# Mutating an antibody Fv against a Woesebacteria DUF4177 protein

The target was a DUF4177 domain-containing protein from Candidatus Woesebacteria.

Target sequence, possibly a single domain: MRKYDYLEVWGGSEPDRPLVVSEVGGEPVTGKWGYFLEQKGKEGWELVSCSVFPNDTFGILGWLRFYAVFKRTLSESNRHNV

Starting Fv, each chain numbered sequentially: VH: QVQLKESGPGLVAPSQSLSITCTVSGLKLDLYFFNWVRQPPGKGLEWLGMILTNGETVYNSTLKSRLSISKDNSKSQIFLKMNSLQTIDDARYYCVRMKWHNPALDYWGQGTLVTVSA VL: QAVVTQESALTTSPGETVTLTCRSSTGAVTTSNYPNWVQEKPDHLFTGLIGATSSRFPGVPARFSGSLIGDKAALTITGAQTEDEAIYFCALIINHQLVFGGGTKLTVL

Predicted structure:
Amino acid sequence: MRKYDYLEVWGGSEPDRPLVVSEVGGEPVTGKWGYFLEQKGKEGWELVSCSVFPNDTFGILGWLRFYAVFKRTLSESNRHNV
Amino acid sequence: QVQLKESGPGLVAPSQSLSITCTVSGLKLDLYFFNWVRQPPGKGLEWLGMILTNGETVYNSTLKSRLSISKDNSKSQIFLKMNSLQTIDDARYYCVRMKWHNPALDYWGQGTLVTVSA
Amino acid sequence: QAVVTQESALTTSPGETVTLTCRSSTGAVTTSNYPNWVQEKPDHLFTGLIGATSSRFPGVPARFSGSLIGDKAALTITGAQTEDEAIYFCALIINHQLVFGGGTKLTVL
Repeated sequence: MRKYDYLEVWGGSEPDRPLVVSEVGGEPVTGKWGYFLEQKGKEGWELVSCSVFPNDTFGILGWLRFYAVFKRTLSESNRHNV
Repeated sequence: QVQLKESGPGLVAPSQSLSITCTVSGLKLDLYFFNWVRQPPGKGLEWLGMILTNGETVYNSTLKSRLSISKDNSKSQIFLKMNSLQTIDDARYYCVRMKWHNPALDYWGQGTLVTVSA
Repeated sequence: QAVVTQESALTTSPGETVTLTCRSSTGAVTTSNYPNWVQEKPDHLFTGLIGATSSRFPGVPARFSGSLIGDKAALTITGAQTEDEAIYFCALIINHQLVFGGGTKLTVL
């Protein structure tokens, strides 16, 4: 049975702007979502889910919020995919 | 280390305008929302408004006509301007940081006291 | 304008569990109101405790927890300490406005 590490990612966008990452594993960061995906893929992370939804909490239109979860295989014992 | 420090005039004459500056250190302004909140002497807290990462603003609907919030990202400063002050505007004024993906008022300045008197 | 209501004062003892509540005049409090809890200590020192209902900020003692109880937001202090004597404000987002409650003065004797 495979075991996994998980990583939670939050971000969003200003109106009509590309998605940016703003928090990874509870730590504030900044960076384009597409670049983040590329780097995490090279590090062996797999995107499990990504949800994008309006951020209309304060009544300002066009803002987005997203939430994403990544996984990767834990340790050498968890790298065996059979 | 994150610090928010409010600086204002202390004393303002009635009917004049108030200008307060929040100087921010230890972070980039374009990563957070910032709020202005005040506390009149012996009373509770009142939200005045906020400025978003892109410079858009949202104001307390009852005070909106008297308020202007702005920022200068290059100077790490956030500004509050309030017009037509009266004694009911006596308060300690606070700059408050907010996470933008989930609203969280996680860091408060020490506040600056403003007194309206002749 | 919406009104957010808190107990005006509560008294507890060291080691006891105490719960502060936060009610909205517009209806039941939900996670979509993003309840926040803030502590005020002497000389006008404000410290954020909890955001988004239950998310404790870094450095906040684990004895502080946030939840929804019935139609209210709640701040629970499990094993109150004498240094927890303070005024506690809740804030809710209602109709795109941030609204503070009147604050609860907690006395720890």

All structures and binding effects described here were predicted, not measured.

## 1. VH W100F + VL H96K

VH W100, in CDR-H3, lay against target G12, S13, V20 and W63 and made a backbone hydrogen bond to N55. VL H96, in CDR-L3, hydrogen-bonded to the backbone of the target's D56–G59 loop. The pair was expected to hurt binding badly. Both replacements still touched the target, but without those hydrogen bonds. Neither mutation could be blamed individually, and the starting Fv remained the parent.

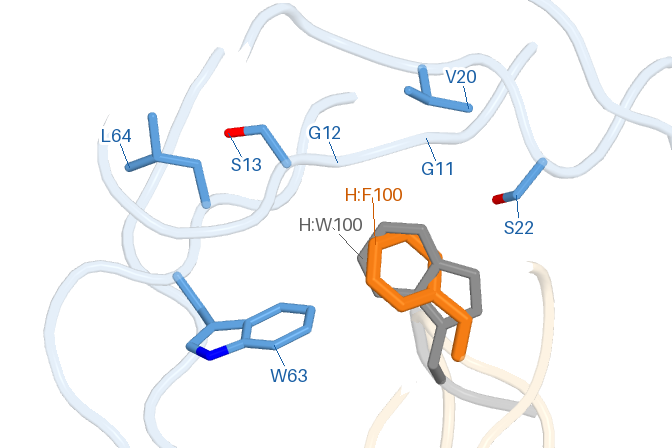
VH W100F near target G12, S13, S22 and W63, with the old side chain gray, the new one orange and target residues blue. Dashes in these pictures mark polar contacts in a single prediction; a bond that most other predictions lack is treated as absent in the text.

## 2. VH L31P + VH P103G

VH L31 rested on target T30, while VH P103 grazed target T57, F58 and R65. The modelled interaction got much weaker, and no reliable binding geometry emerged. Proline restricts a backbone and glycine frees it, so either mutation may have disturbed its loop.

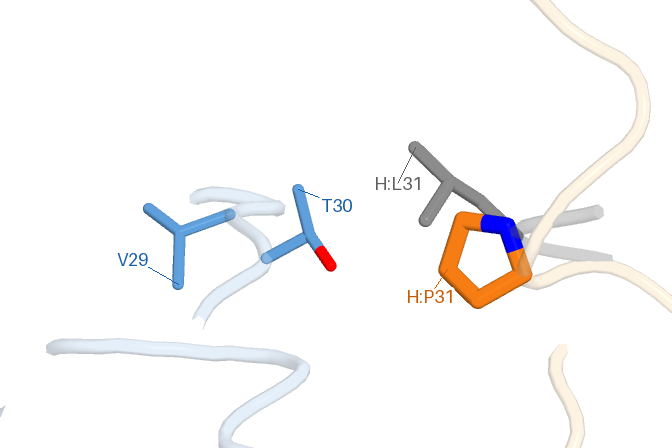
VH L31P, superimposed on the parent's pose, beside target V29 and T30.

## 3. VH K99H

VH K99 formed a salt bridge with target E23. Histidine here was expected to reduce affinity. It merely brushed target P28, probably being too short and too weakly charged to replace lysine opposite the carboxylate.

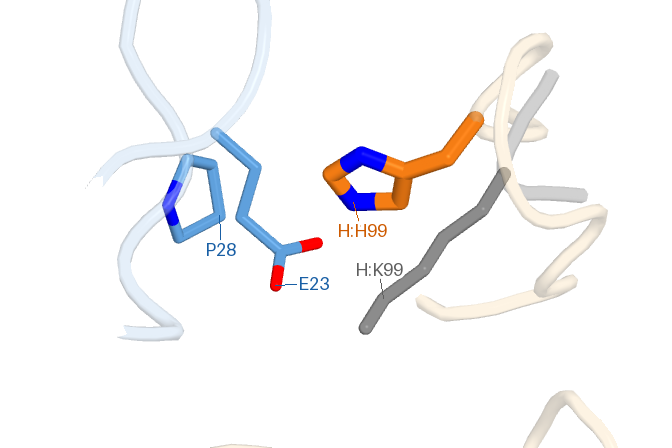
VH K99H with target E23 and P28.

## 4. VH F33Y

VH F33, in CDR-H1, packed against target W63. The tyrosine design was expected to be a far weaker binder. It kept that contact and gained a hydrogen bond to target E14, but VH W100 lost target W63, and VL H96 lost its bonds to the target backbone at T57 and G59. Accommodating the hydroxyl may have compromised the fit elsewhere.

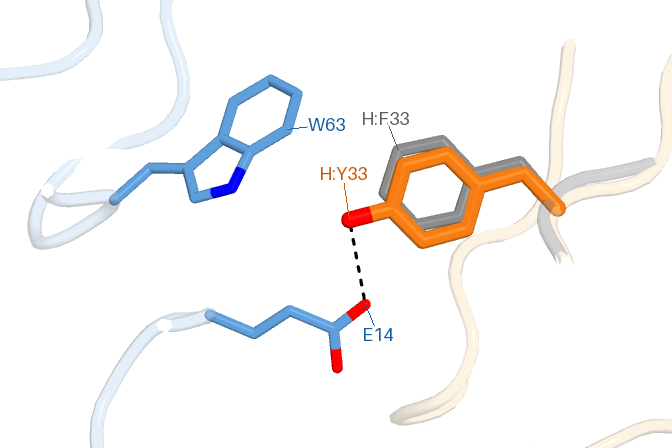
VH F33Y near target E14 and W63, with the parent superimposed on the new pose.

## 5. VL H96F

VL H96 lay along target T57, F58 and G59, hydrogen-bonding to the backbone of D56, T57 and G59. Predicted affinity was essentially unchanged, and the parent was kept. Phenylalanine preserved the packing without the bonds, suggesting that they contributed little net energy or that a more hydrophobic ring compensated.

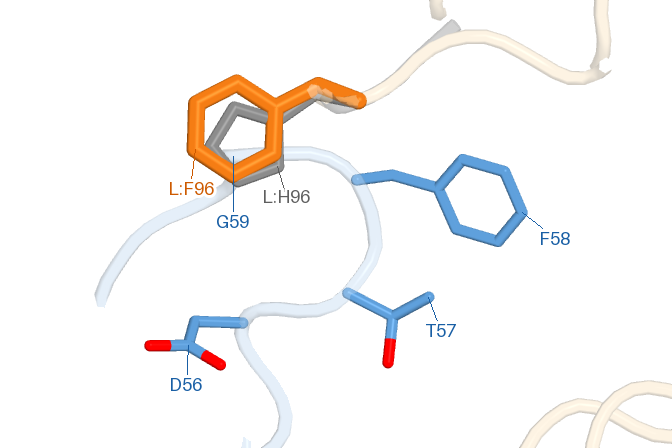
VL H96F against target D56, T57, F58 and G59.

## 6. VH F33W + VH W100F

VH F33 and VH W100 both touched target W63, and the latter also reached G12, S13 and V20. Together the mutations were expected to enhance affinity, and this design became the parent.

VH W33 spanned target F58 and W63, while VH F100 retained target G12, S13, W63 and the backbone bond to N55. VH V58 gained contact with target F58, although VL H96 lost its bond to target D56. Exchanging the large and small rings plausibly covered this aromatic patch better, but neither mutation was tested alone.

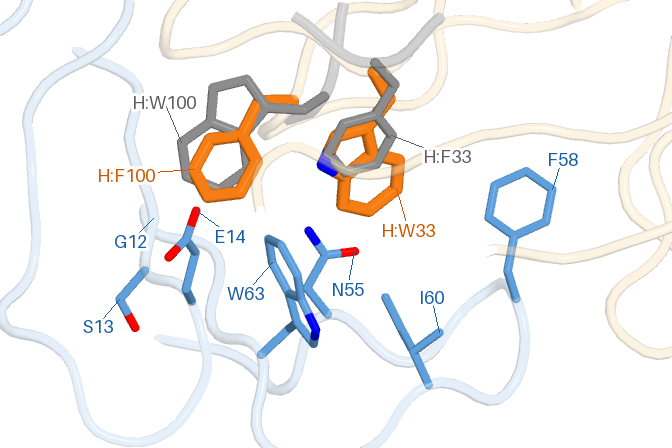
VH F33W + VH W100F among target G12, S13, N55, F58 and W63.

## 7. VH H101W

In the new parent, VH H101 contacted target W10, G11 and E23 and hydrogen-bonded to S22 and E23. With tryptophan, the modelled interaction got stronger, and the mutation was carried forward.

The indole packed against all four residues and kept a bond to target E23. Its broader face probably covered these strands better while still supplying an NH donor. That apparently outweighed VH F100 losing target S13 and W63, and VH P103 losing target F58.

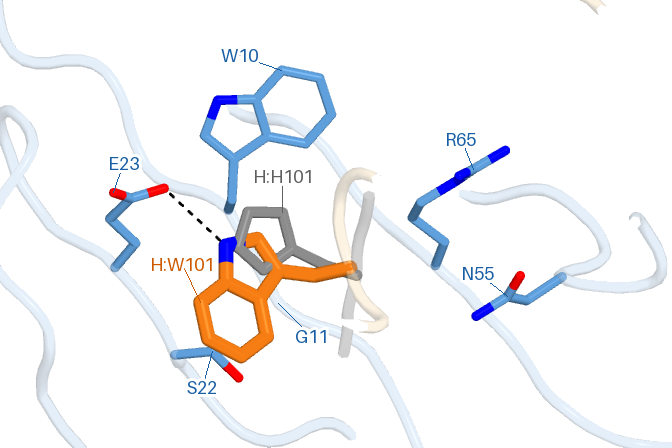
VH H101W with target W10, G11, S22 and E23.

## 8. VH F100Y

VH F100 now rested on target G12, its backbone still bonded to target N55. Tyrosine was expected neither to help nor to hurt, so phenylalanine stayed. The new side chain added packing on target G11 and S22, plus hydrogen bonds to S22 and the G12 backbone. Those bonds may only have repaid the cost of taking the hydroxyl out of water.

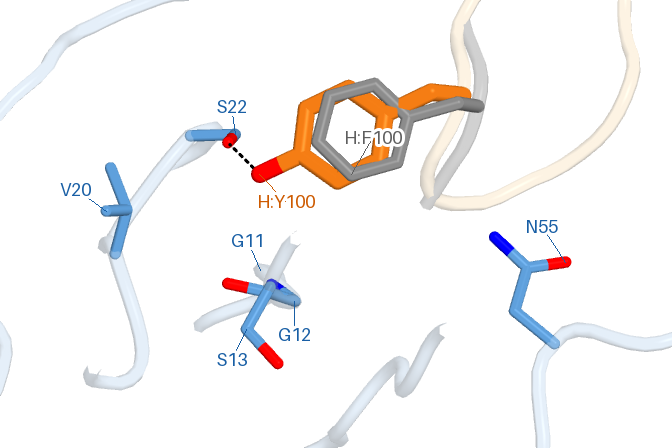
VH F100Y beside target G11, G12, S22 and N55.

## 9. VL I93L + VL L98F

VL I93 sat against target T57 and F58, and VL L98 scarcely reached that same phenylalanine. This design was expected to be a weaker binder. VL L93 kept both contacts, and VL F98 and VH P103 now packed against target F58, but VH V58 lost it. The mutations may have rearranged an already well-filled pocket, though their separate effects were unresolved.

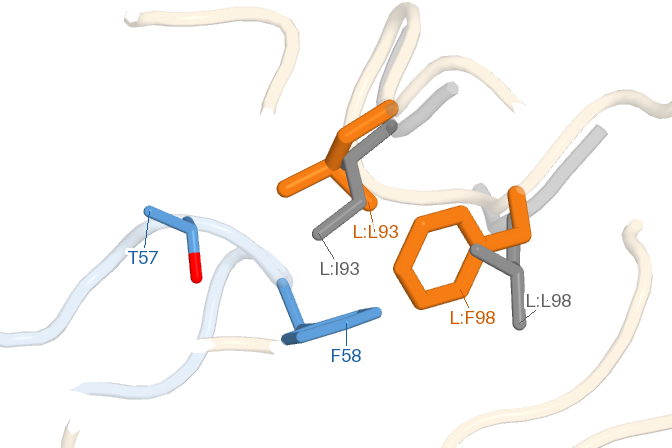
VL I93L + VL L98F around target T57 and F58.

## 10. VH T53V

VH T53, in CDR-H2, hydrogen-bonded to target E14. Valine was expected to hurt binding. It touched target W63, as did VH F100, but the bond was gone and VH N54 no longer packed against target E14. Since valine is about the size of threonine, the missing hydroxyl was the likely cause.

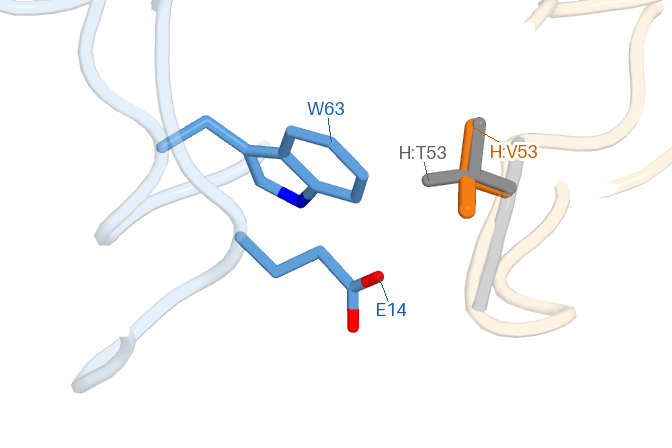
VH T53V with target E14 and W63.

## 11. VH W33G + VH N54D

VH W33 covered target F58, I60 and W63, while VH N54 lay against target E14 and W63. The combination was expected to reduce affinity sharply, and the Fv could not be placed with confidence. Glycine removed a large hydrophobic surface, and aspartate put negative charge near a target glutamate. Either could have been damaging.

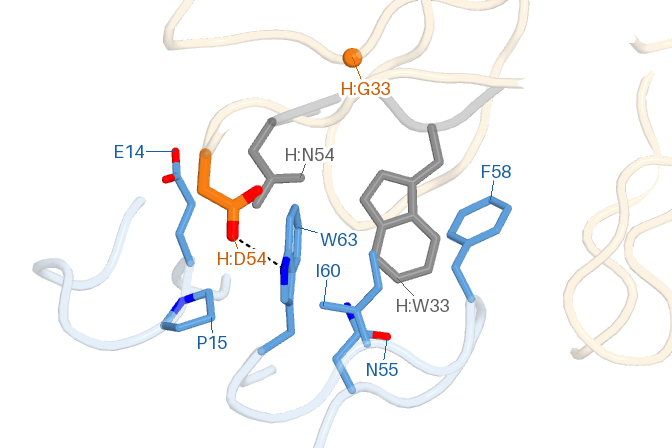
VH W33G + VH N54D near target E14, F58, I60 and W63.

## 12. VH F100M

VH F100 touched target G12 and bonded through its backbone to target N55. The modelled interaction got weaker with methionine. Both contacts survived, so they did not explain the result. Given that tyrosine was tolerated, a flat, rigid ring may suit the exposed backbone at this glycine better than a flexible chain.

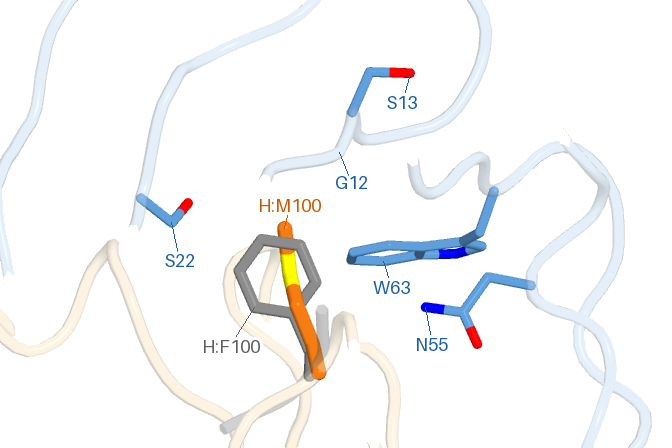
VH F100M beside target G12, S13, S22 and N55.

## 13. VH N54D + VH W101H

VH N54 contacted target E14 and W63, and VH W101 covered target W10, G11, S22 and E23. The result was expected to be a much weaker binder. VH D54 kept its neighbours and added a backbone bond to target E14, while VH H101 hydrogen-bonded to target S22, E23 and R65. Undoing the mutation from design 7 probably cost more than these bonds returned, and repulsion between VH D54 and target E14 may have added to the loss.

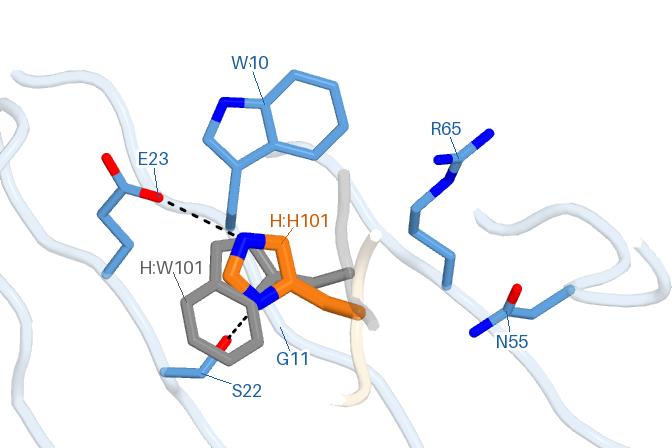
VH W101H with target W10, S22, E23 and R65.

## 14. VH M50Y + VL H96Q

VH M50 packed against target F58, and VL H96 held target T57–G59 through packing and bonds to the backbone. These mutations were expected to hurt severely, and the complex had no dependable pose. Tyrosine may have crowded target F58, or glutamine may have lacked the ring packing that histidine and phenylalanine offered.

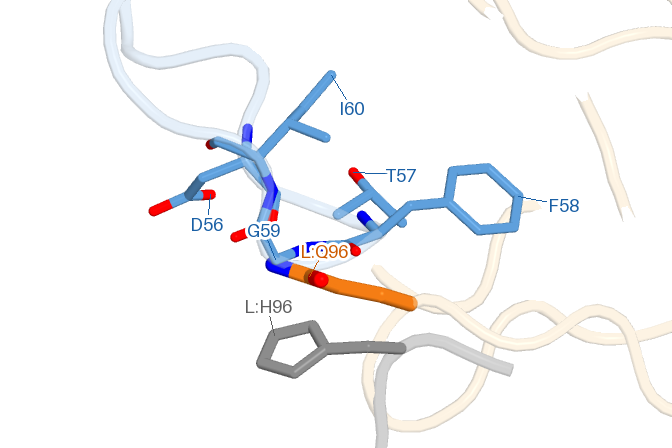
VL H96Q, superimposed on the parent's pose, along target D56–I60.

## 15. VH E56M + VH F100L

VH E56 hydrogen-bonded to target W63, while VH F100 engaged target G12 and N55. The modelled interaction became far weaker. The Fv shifted, with VH M56 against target P15 and I60 and VH L100 making no consistent contact. New contacts formed around target E14, but VH K99 lost its salt bridge and VH W101 lost target W10. Removing either the polar anchor or the ring might have allowed the slip.

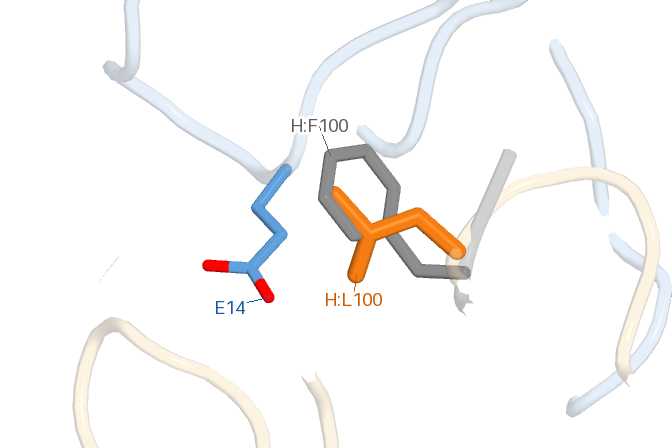
VH F100L with target E14, the parent superimposed on the new pose.

## What the target wants from a binder

The best was design 7, carrying VH F33W + VH W100F + VH H101W. It was expected to be a far stronger binder than the starting Fv, although confidence in its interface was moderate.

Final sequence: VH: QVQLKESGPGLVAPSQSLSITCTVSGLKLDLYWFNWVRQPPGKGLEWLGMILTNGETVYNSTLKSRLSISKDNSKSQIFLKMNSLQTIDDARYYCVRMKFWNPALDYWGQGTLVTVSA VL: QAVVTQESALTTSPGETVTLTCRSSTGAVTTSNYPNWVQEKPDHLFTGLIGATSSRFPGVPARFSGSLIGDKAALTITGAQTEDEAIYFCALIINHQLVFGGGTKLTVL

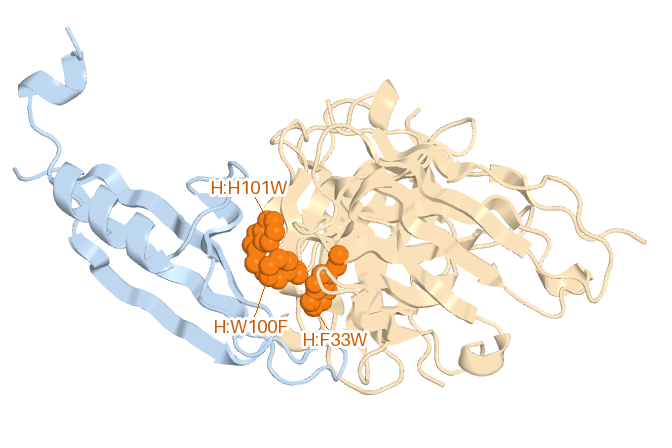
The final complex, with the target pale blue, the Fv pale orange and the mutated side chains as orange spheres.

The predictions favored broad aromatic coverage of two target patches. At target F58, I60 and W63, they favored tryptophan at VH 33, introduced together with VH F100 and surrounded by hydrophobic VH M50, L52, V58 and M98 and VL I93. On the strands bearing target W10–G12 and S22–E23, they favored tryptophan at VH 101 and phenylalanine or tyrosine at VH 100.

They also favored keeping partners for the target's glutamates: the positive charge of VH K99 for target E23 and the hydroxyl of VH T53 for target E14. At VL 96, histidine and phenylalanine served about equally.

The models argued against tyrosine at VH 33 and methionine at VH 100. Paired mutations gave less certain warnings against aspartate at VH 54, losing VH E56, extra bulk at VH 50 or VL 98, and new glycines or prolines in the loops. Extra hydrogen bonds alone were a poor guide to predicted affinity.